Side-chain changes in a nanobody designed against a DUF1801 protein

The starting design is a nanobody of 114 residues, modelled against a DUF1801 domain-containing protein from Proteiniclasticum sediminis. Structures and outcomes alike are computed, so the effects on binding, however reasonable, have not been measured.

Target sequence: MKENEQEDPMMPNEIDAYIAACPAEVQEKLKALREVIREEAPLAKEKISYGLPTFHQEQNLIHFAAFEGHIGVYPGSEAMEVFAEELKGYSTSKGTIRIPLTEPLPFPLIRRIVQYRLKAVEALKEERKRKKAEKAAQKKS

Starting nanobody: QVQLVESGGGLVQAGGSLRLSCAASGSIDDVFAVGWYRQAPGKQRELVAAIAGVYLTVYADSVKGRFTLSRDNAKNTVYLQMNSLKPEDTAVYYCNVDDDEPYWGQGTQVTVSS

Co-folded model of the target and the binder:
Amino acid sequence: MKENEQEDPMMPNEIDAYIAACPAEVQEKLKALREVIREEAPLAKEKISYGLPTFHQEQNLIHFAAFEGHIGVYPGSEAMEVFAEELKGYSTSKGTIRIPLTEPLPFPLIRRIVQYRLKAVEALKEERKRKKAEKAAQKKS
Amino acid sequence: QVQLVESGGGLVQAGGSLRLSCAASGSIDDVFAVGWYRQAPGKQRELVAAIAGVYLTVYADSVKGRFTLSRDNAKNTVYLQMNSLKPEDTAVYYCNVDDDEPYWGQGTQVTVSS
């Protein structure tokens, strides 16, 4: 049984505070990234999850973070597999795309990733509804 | 997996200071967040302080101005400097590292006597 997703209640609830804490150059990039994600996922809720700026729609859609030398984009391990060919030019790890601060953010790729994630979370939503219906039927019998 | 070992807890008089340390068994440079939580008997675990990514540090309102969170990347260690301690700060303090899943230390007891 998976535990419920937990928000950090004492962290700033807004991505604004996270971005404001960053150096000025990093702030500009993060603001642009946030707007790209907003455009692709206009119904997503913005929050902090696991200490990271997060867009949430049905479940966590995508996270991003700033580190000393790079911006991390976290679209989930499945998306990393789906986009593996397009990601070959980047340093990647489990669930993470590392984009050096010396390079522009690959917005066309990020848009496609967000579009993929939206479809994936909707598919998972439908599967969870089916499983709940099956479990409820078992309890009544 | 990352192991976390806390130290520095103990018994201290109100108004005193303690420095908690959390040594990680591996690099914490790229983790999502590091920090400290605490749990008093019969209460839920609560956030004390955290560094999100590398630039944002947040504190619980009850500890702002008294506690300072820091990290030493060369030693893979996270510190919590606790000044002006109050009896209300009495709790087990847990080091936390959030990555693709959360990691926790065993906890270190802090007891503040009046």
């Amino acid at each position: 049984m998976k535990e419920n997703e937990q928000e950090d209640p004492m962290m700033p609830n807004e991505i604004d505070a996270y971005i404001a804490a960053c150096p000025a150059e990093v702030q500009e990039k993060l603001k642009a990234l946030r707007e790209v994600i907003r455009e692709e996922a206009p119904l997503a809720k913005e929050k902090i999850s696991y200490g990271l700026p997060t867009f949430h729609q049905e479940q966590n859609l995508i996270h991003f973070a700033a580190f000393e030398g790079h911006i991390g984009v976290y679209p989930g391990s499945e998306a990393m597999e789906v986009f593996a060919e397009e990601l070959k030019g980047y340093s990647t790890s489990k669930g993470t795309i590392r984009i050096p601060l010396t390079e522009p953010l690959p917005f066309p790729l990020i848009r496609r990733i967000v579009q993929y994630r939206l479809k994936a979370v909707e598919a998972l939503k439908e599967e969870r509804k089916r499983k709940k219906a099956e479990k409820a039927a078992q309890k009544k019998s | 997996q990352v192991q976390l070992v806390e130290s520095g807890g103990g018994l201290v008089q109100a108004g005193g200071s303690l420095r908690l340390s959390c040594a990680a068994s591996g690099s914490i440079d790229d983790v999502f967040a590091v920090g400290w939580y605490r749990q008093a008997p019969g209460k839920q675990r609560e956030l004390v302080a955290a560094i999100a990514g590398v630039y944002l540090t947040v504190y619980a309102d009850s500890v702002k101005g008294r506690f300072t969170l820091s990290r030493d990347n060369a030693k893979n260690t996270v510190y919590l400097q606790m000044n002006s301690l109050k009896p209300e700060d009495t709790a087990v303090y847990y080091c936390n590292v959030d990555d693709d899943e959360p990691y926790w230390g065993q906890g270190t007891q802090v007891t503040v006597s009046s």

Residues are numbered sequentially along each chain, not by an antibody scheme. In CDR2, A52 lies against target Y18 and G51, V54 against F67, and L56 against Y18 and A21, while Y55 meets target A21, C22, P23, A66 and F67. In CDR1, F32 rests on target L52 and Y74, and D30 forms a salt bridge with target R98. From CDR3, D100 touches target K94. Each mutant is made from, and compared with, the best design so far, called the working design. Swaps always refer to the nanobody.

(1) F32V shrinks the side chain resting on target L52 and Y74, and V58R replaces a CDR2 residue with no steady target contact. The mutant ranks lower and cannot be placed reliably on the target. Losing the ring may cost nonpolar contact, but the added arginine could also be responsible.

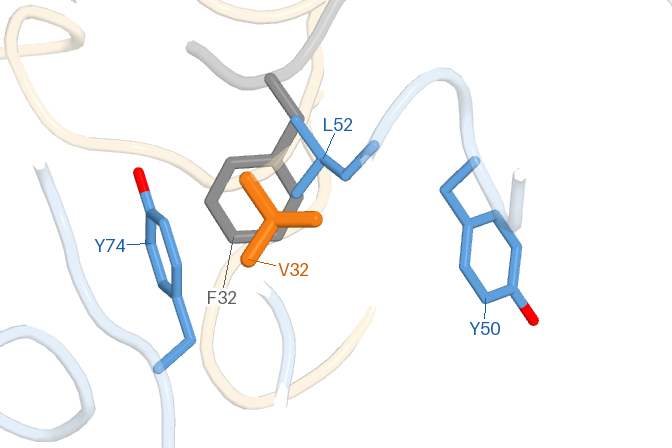
F32V beside target Y50, L52 and Y74, with the old side chain gray, the new one orange and target residues blue. The close-ups each come from a single predicted structure, whose polar contacts are dashed; the text goes by what most predictions agree on, which may be fewer bonds.

(2) L56F puts an aromatic ring where leucine touches target Y18 and A21. Predicted affinity is essentially unchanged, and the leucine stays. Phenylalanine keeps both contacts and reaches A17, suggesting that this helical surface accepts a larger nonpolar group without rewarding it.

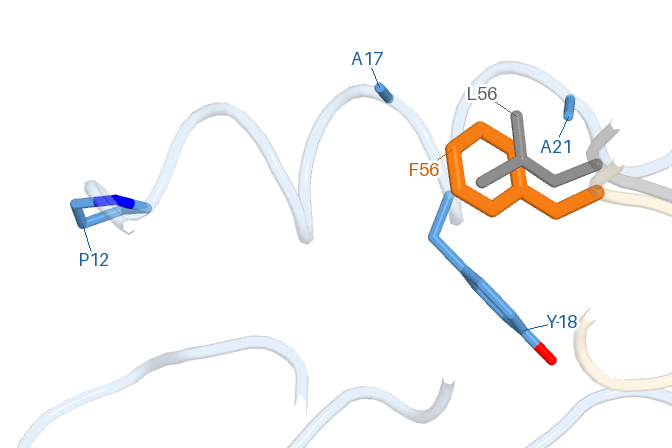
L56F with target P12, A17, Y18 and A21.

(3) F32V again removes the ring from target L52 and Y74, now alongside A50I at a CDR2 position without steady target contact. The pair is predicted to bind worse, and its position on the target is uncertain. Sharing F32V with the first mutant casts suspicion on that swap, although neither isolates it.

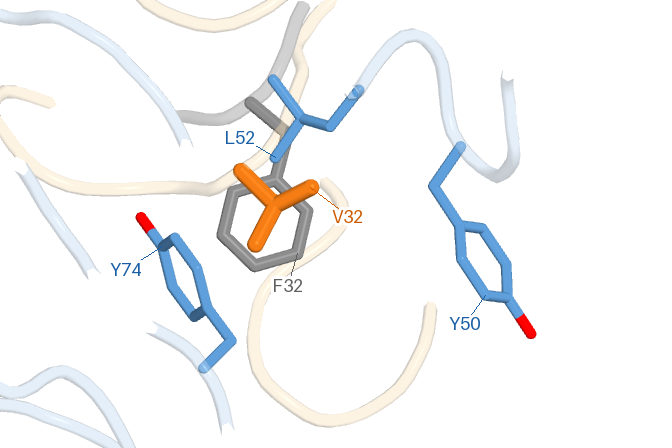
F32V with target Y50, L52 and Y74.

(4) A50P alone replaces the same alanine, which has no lasting hold on the target. The swap is predicted to destabilize the complex, and no dependable binding arrangement emerges. Proline restricts the backbone and removes a hydrogen-bond donor, which might disturb the base of CDR2.

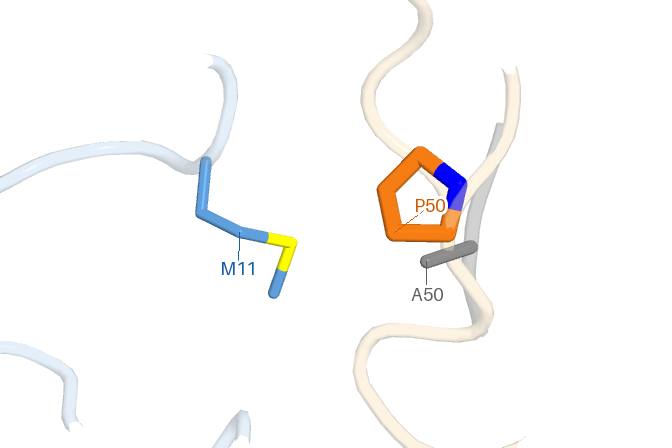
A50P laid onto the earlier design's pose, with target M11.

(5) D29F exchanges a CDR1 aspartate that only grazes target F67 for phenylalanine. This mutant ranks lower, with no trustworthy placement. So marginal an original contact does not explain the result.

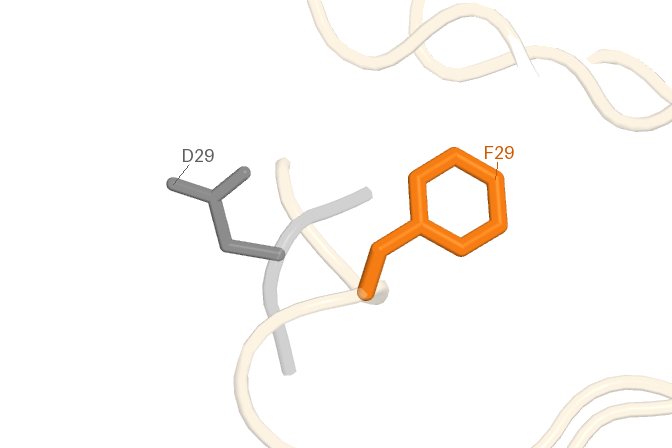
D29F, with no target residue close enough to be drawn.

(6) D30K reverses the charge of the residue paired with target R98. Predicted affinity decreases, and the model settles on no convincing complex. A likely cause is the loss of the salt bridge, compounded by bringing two positive charges together.

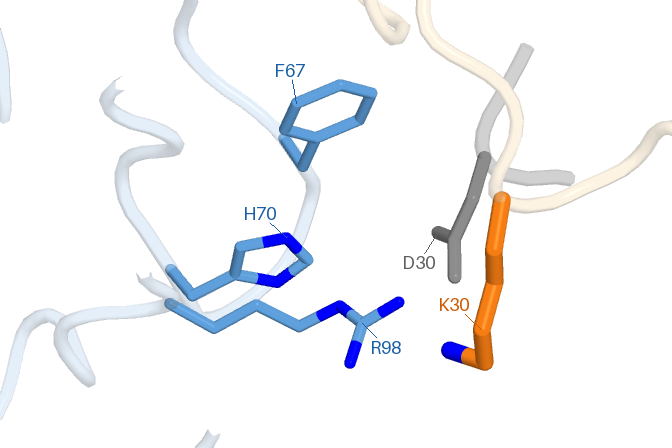
D30K with target F67, H70 and R98.

(7) A52S adds a hydroxyl to the alanine lying against target Y18 and G51. The mutant ranks about level and is not carried forward. Serine retains both contacts and forms a hydrogen bond to the G51 backbone, whose benefit may be offset by the cost of taking the hydroxyl out of water.

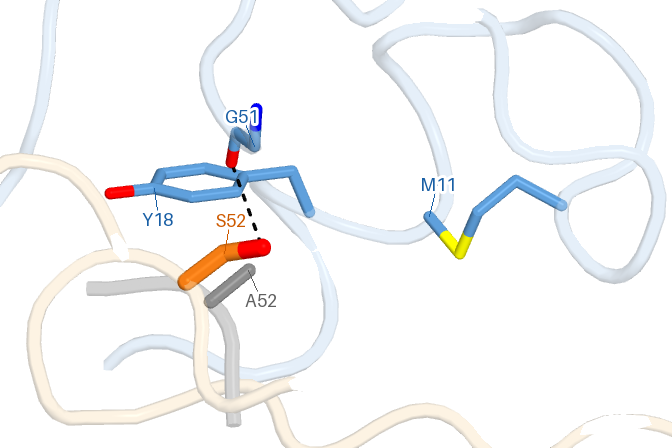
A52S with target M11, Y18 and G51.

(8) Y55W enlarges the ring that meets target A21, C22, P23, A66 and F67, while D98K reverses the charge of a CDR3 residue that brushes target Y50. The mutant is predicted to bind far better and becomes the working design. W55 keeps the tyrosine's partners and adds E68, which V54 now touches too. K98 lies against Y50, and D100 leaves target K94. A broader ring plausibly covers its patch more fully, and lysine's long chain suits an aromatic face, but the credit cannot be divided between them.

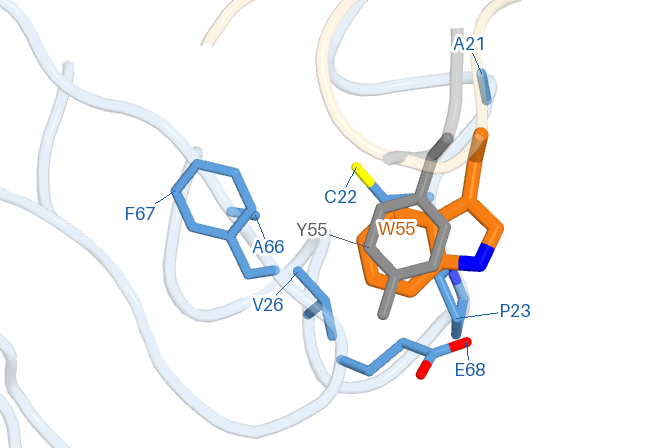
Y55W with target A21, C22, P23, V26, A66, F67 and E68.

(9) F32D introduces a charge at the contact with target L52 and Y74, and L56T shortens the leucine now touching target A17, Y18 and A21. Together they rank lower. D32 retains only Y74, and T56 only Y18, with a hydrogen bond to its backbone. The nanobody shifts: Y37 reaches target Y50, W55 loses A21, and A52 trades packing on Y18 for a backbone hydrogen bond to it and contact with G51. The new polar bonds apparently do not repay the lost nonpolar coverage.

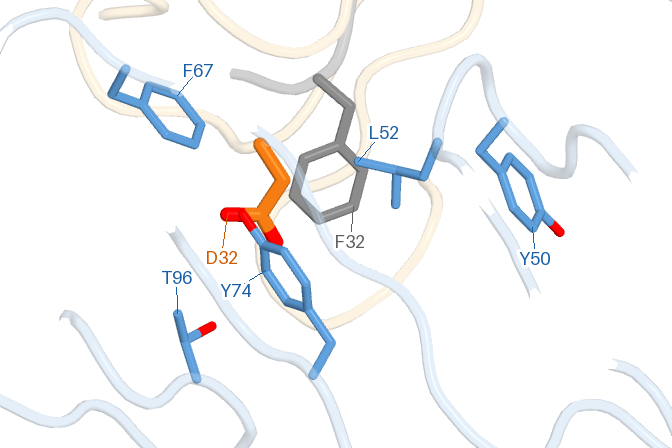
F32D with target Y50, L52, F67, Y74 and T96.

(10) D30Y places a neutral ring at the salt bridge to target R98. Predicted affinity decreases sharply. The tyrosine scarcely reaches R98, and the nanobody moves, bringing A33 and A52 onto target L52. A52 again exchanges its packing on Y18 for a backbone hydrogen bond, and W55 loses A21. As with D30K, the result suggests that the acid helps hold the binder in position.

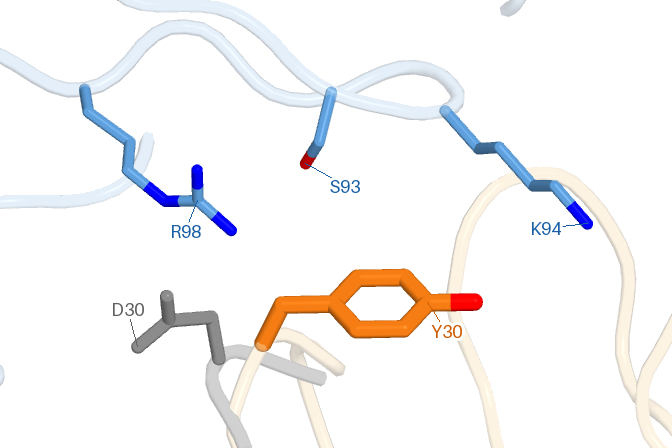
D30Y with target S93, K94 and R98, the old binder laid onto the new pose.

(11) F32Y adds a hydroxyl to the ring on target L52 and Y74, and K98D returns the lysine on target Y50 to aspartate. The combination is predicted to destabilize the complex greatly and yields no reliable placement. Burying a hydroxyl or losing the lysine contact could each be costly, so this does not establish the value of K98 alone.

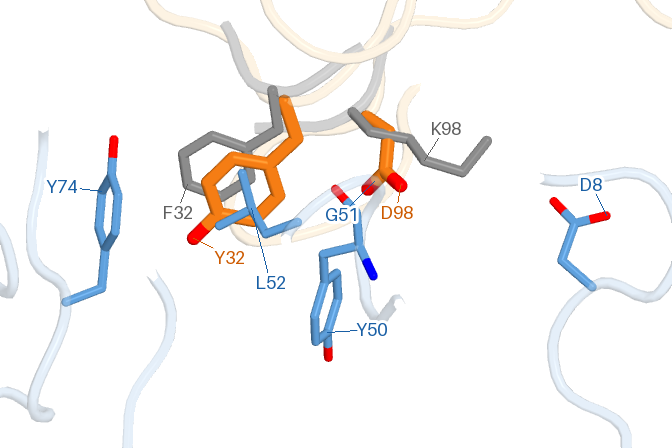
F32Y and K98D laid onto the earlier design's pose, with target D8, Y50, G51, L52 and Y74.

(12) A52L lengthens the small CDR2 side chain that, in the working design, touches target Y18. Predicted affinity increases, and the swap is kept. Leucine holds Y18 and extends to target M11, while the nanobody's A60 gains target M10. Given the neutral result with serine, added nonpolar bulk seems more useful here than a hydrogen bond.

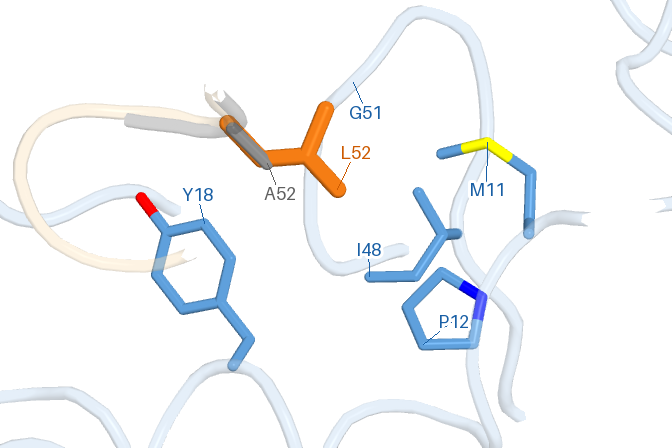
A52L with target M11, P12, Y18, I48 and G51.

(13) V31F enlarges a CDR1 residue in only faint contact with target F67. The mutant is predicted to bind worse. The ring engages F67 no more closely, while the nanobody's L47 and A60 lose target M10 and its L52 loses target M11. The cost may therefore be indirect, arising elsewhere in the interface.

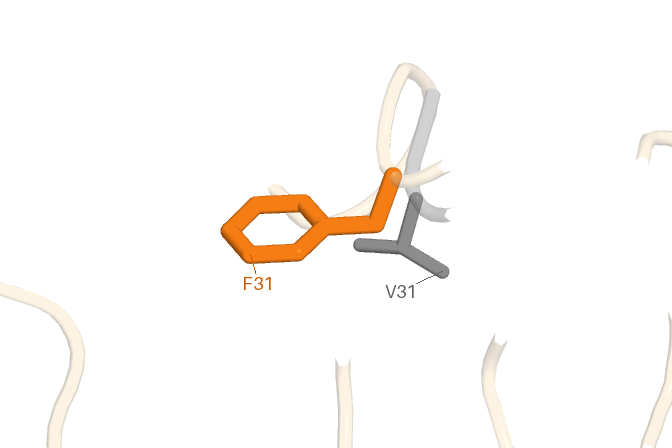
V31F, with no target residue near enough to be drawn.

(14) F32R, made alone, substitutes arginine for the ring on target L52 and Y74. It ranks lower, although arginine touches the same two residues. The difference presumably lies in chemistry, since a flexible, charged side chain is a poorer match for this largely nonpolar patch.

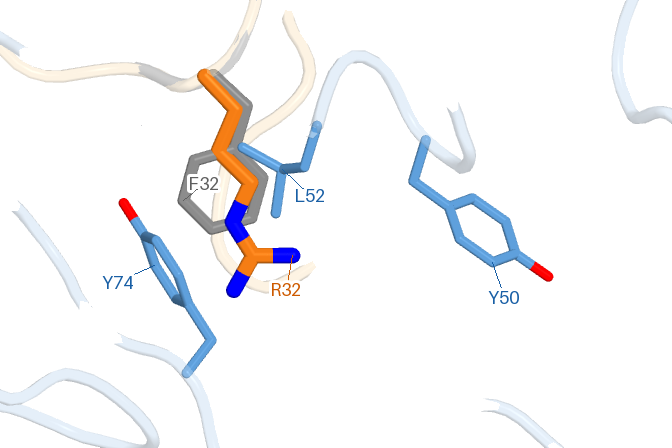
F32R with target Y50, L52 and Y74.

(15) D30L removes the acid paired with target R98, and V54F enlarges the valine against target F67 and E68. The mutant ranks far lower, and its placement is unresolved. The missing salt bridge fits the earlier results at position 30, though crowding by F54 may contribute.

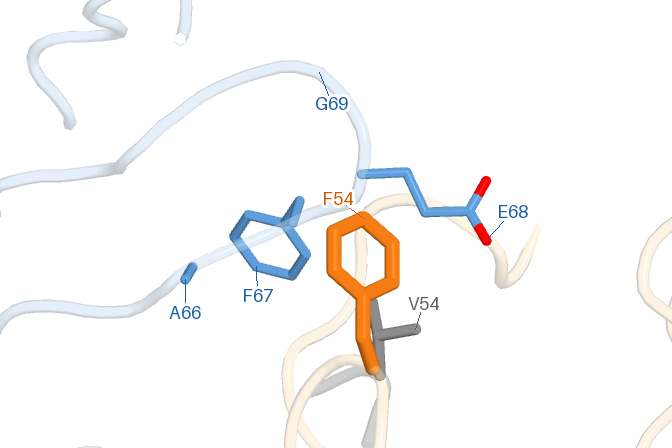
V54F laid onto the earlier design's pose, with target A66, F67, E68 and G69.

(16) D99S and D100E alter adjacent CDR3 aspartates, neither of which now contacts the target steadily. The pair is predicted to stabilize the complex and enters the working design. S99 remains unengaged, but E100 forms hydrogen bonds with target S93 and T96. The nanobody shifts and gives up its contacts with target M10 and M11, so the leucine at 52 evidently need not reach M11 in a highly ranked design. Glutamate's extra reach is a plausible source of the gain, though removing the charge at 99 may also help.

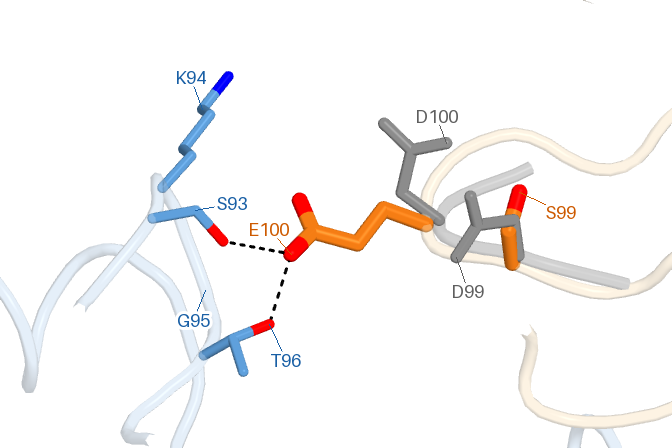
D100E and D99S with target S93, K94, G95 and T96.

(17) F32P replaces the aromatic ring on target L52 and Y74 with proline. Predicted binding is about the same, so phenylalanine stays. P32 touches target Y50 and L52 as the nanobody moves. D30 meets target H70, E101 makes a backbone hydrogen bond to Y50, and P102 rests on that tyrosine, while E100 loses both hydrogen bonds. These gains and losses may balance, and the position evidently can do without an aromatic ring.

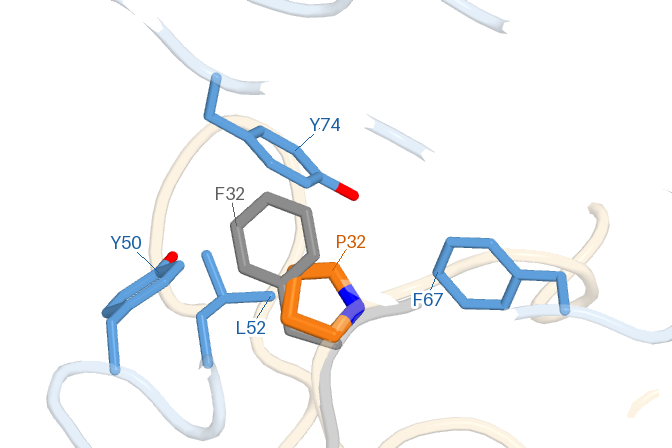
F32P with target Y50, L52, F67 and Y74.

The best design overall is mutant 16, carrying A52L, Y55W, D98K, D99S and D100E. It ranks far higher than the starting design, and its interface is predicted with confidence.

Final nanobody: QVQLVESGGGLVQAGGSLRLSCAASGSIDDVFAVGWYRQAPGKQRELVAAILGVWLTVYADSVKGRFTLSRDNAKNTVYLQMNSLKPEDTAVYYCNVKSEEPYWGQGTQVTVSS

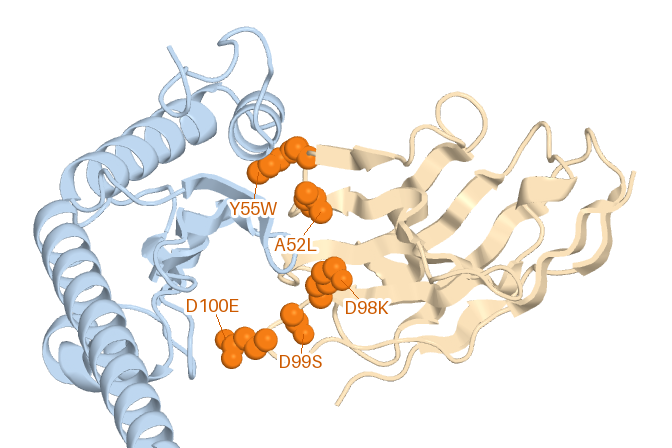
The final complex, with the target pale blue, the binder pale orange and side chains that differ from the start as orange spheres.

The predictions favor a largely nonpolar CDR2 face. A broad ring at 55, here tryptophan, covers target A21, C22, P23, V26, A66, F67 and E68, with V54 alongside on F67 and E68. Leucine at 52 rests on target Y18, and leucine or phenylalanine at 56 covers A17, Y18 and A21. Position 32 is best served by phenylalanine on target L52 and Y74, with proline tolerated in a shifted arrangement. In CDR3, the favored design has lysine at 98 against target Y50 and glutamate at 100 reaching S93 and T96, although these, like W55, were introduced only in paired swaps.

The predictions also favor keeping D30: its salt bridge to target R98 is not among the final model's main contacts, but every mutant that replaces it ranks lower. They argue against charge at 32, proline at 50 and phenylalanine at 29 or 31. An added contact does not by itself make a better design, as the level results for S52 and F56 illustrate.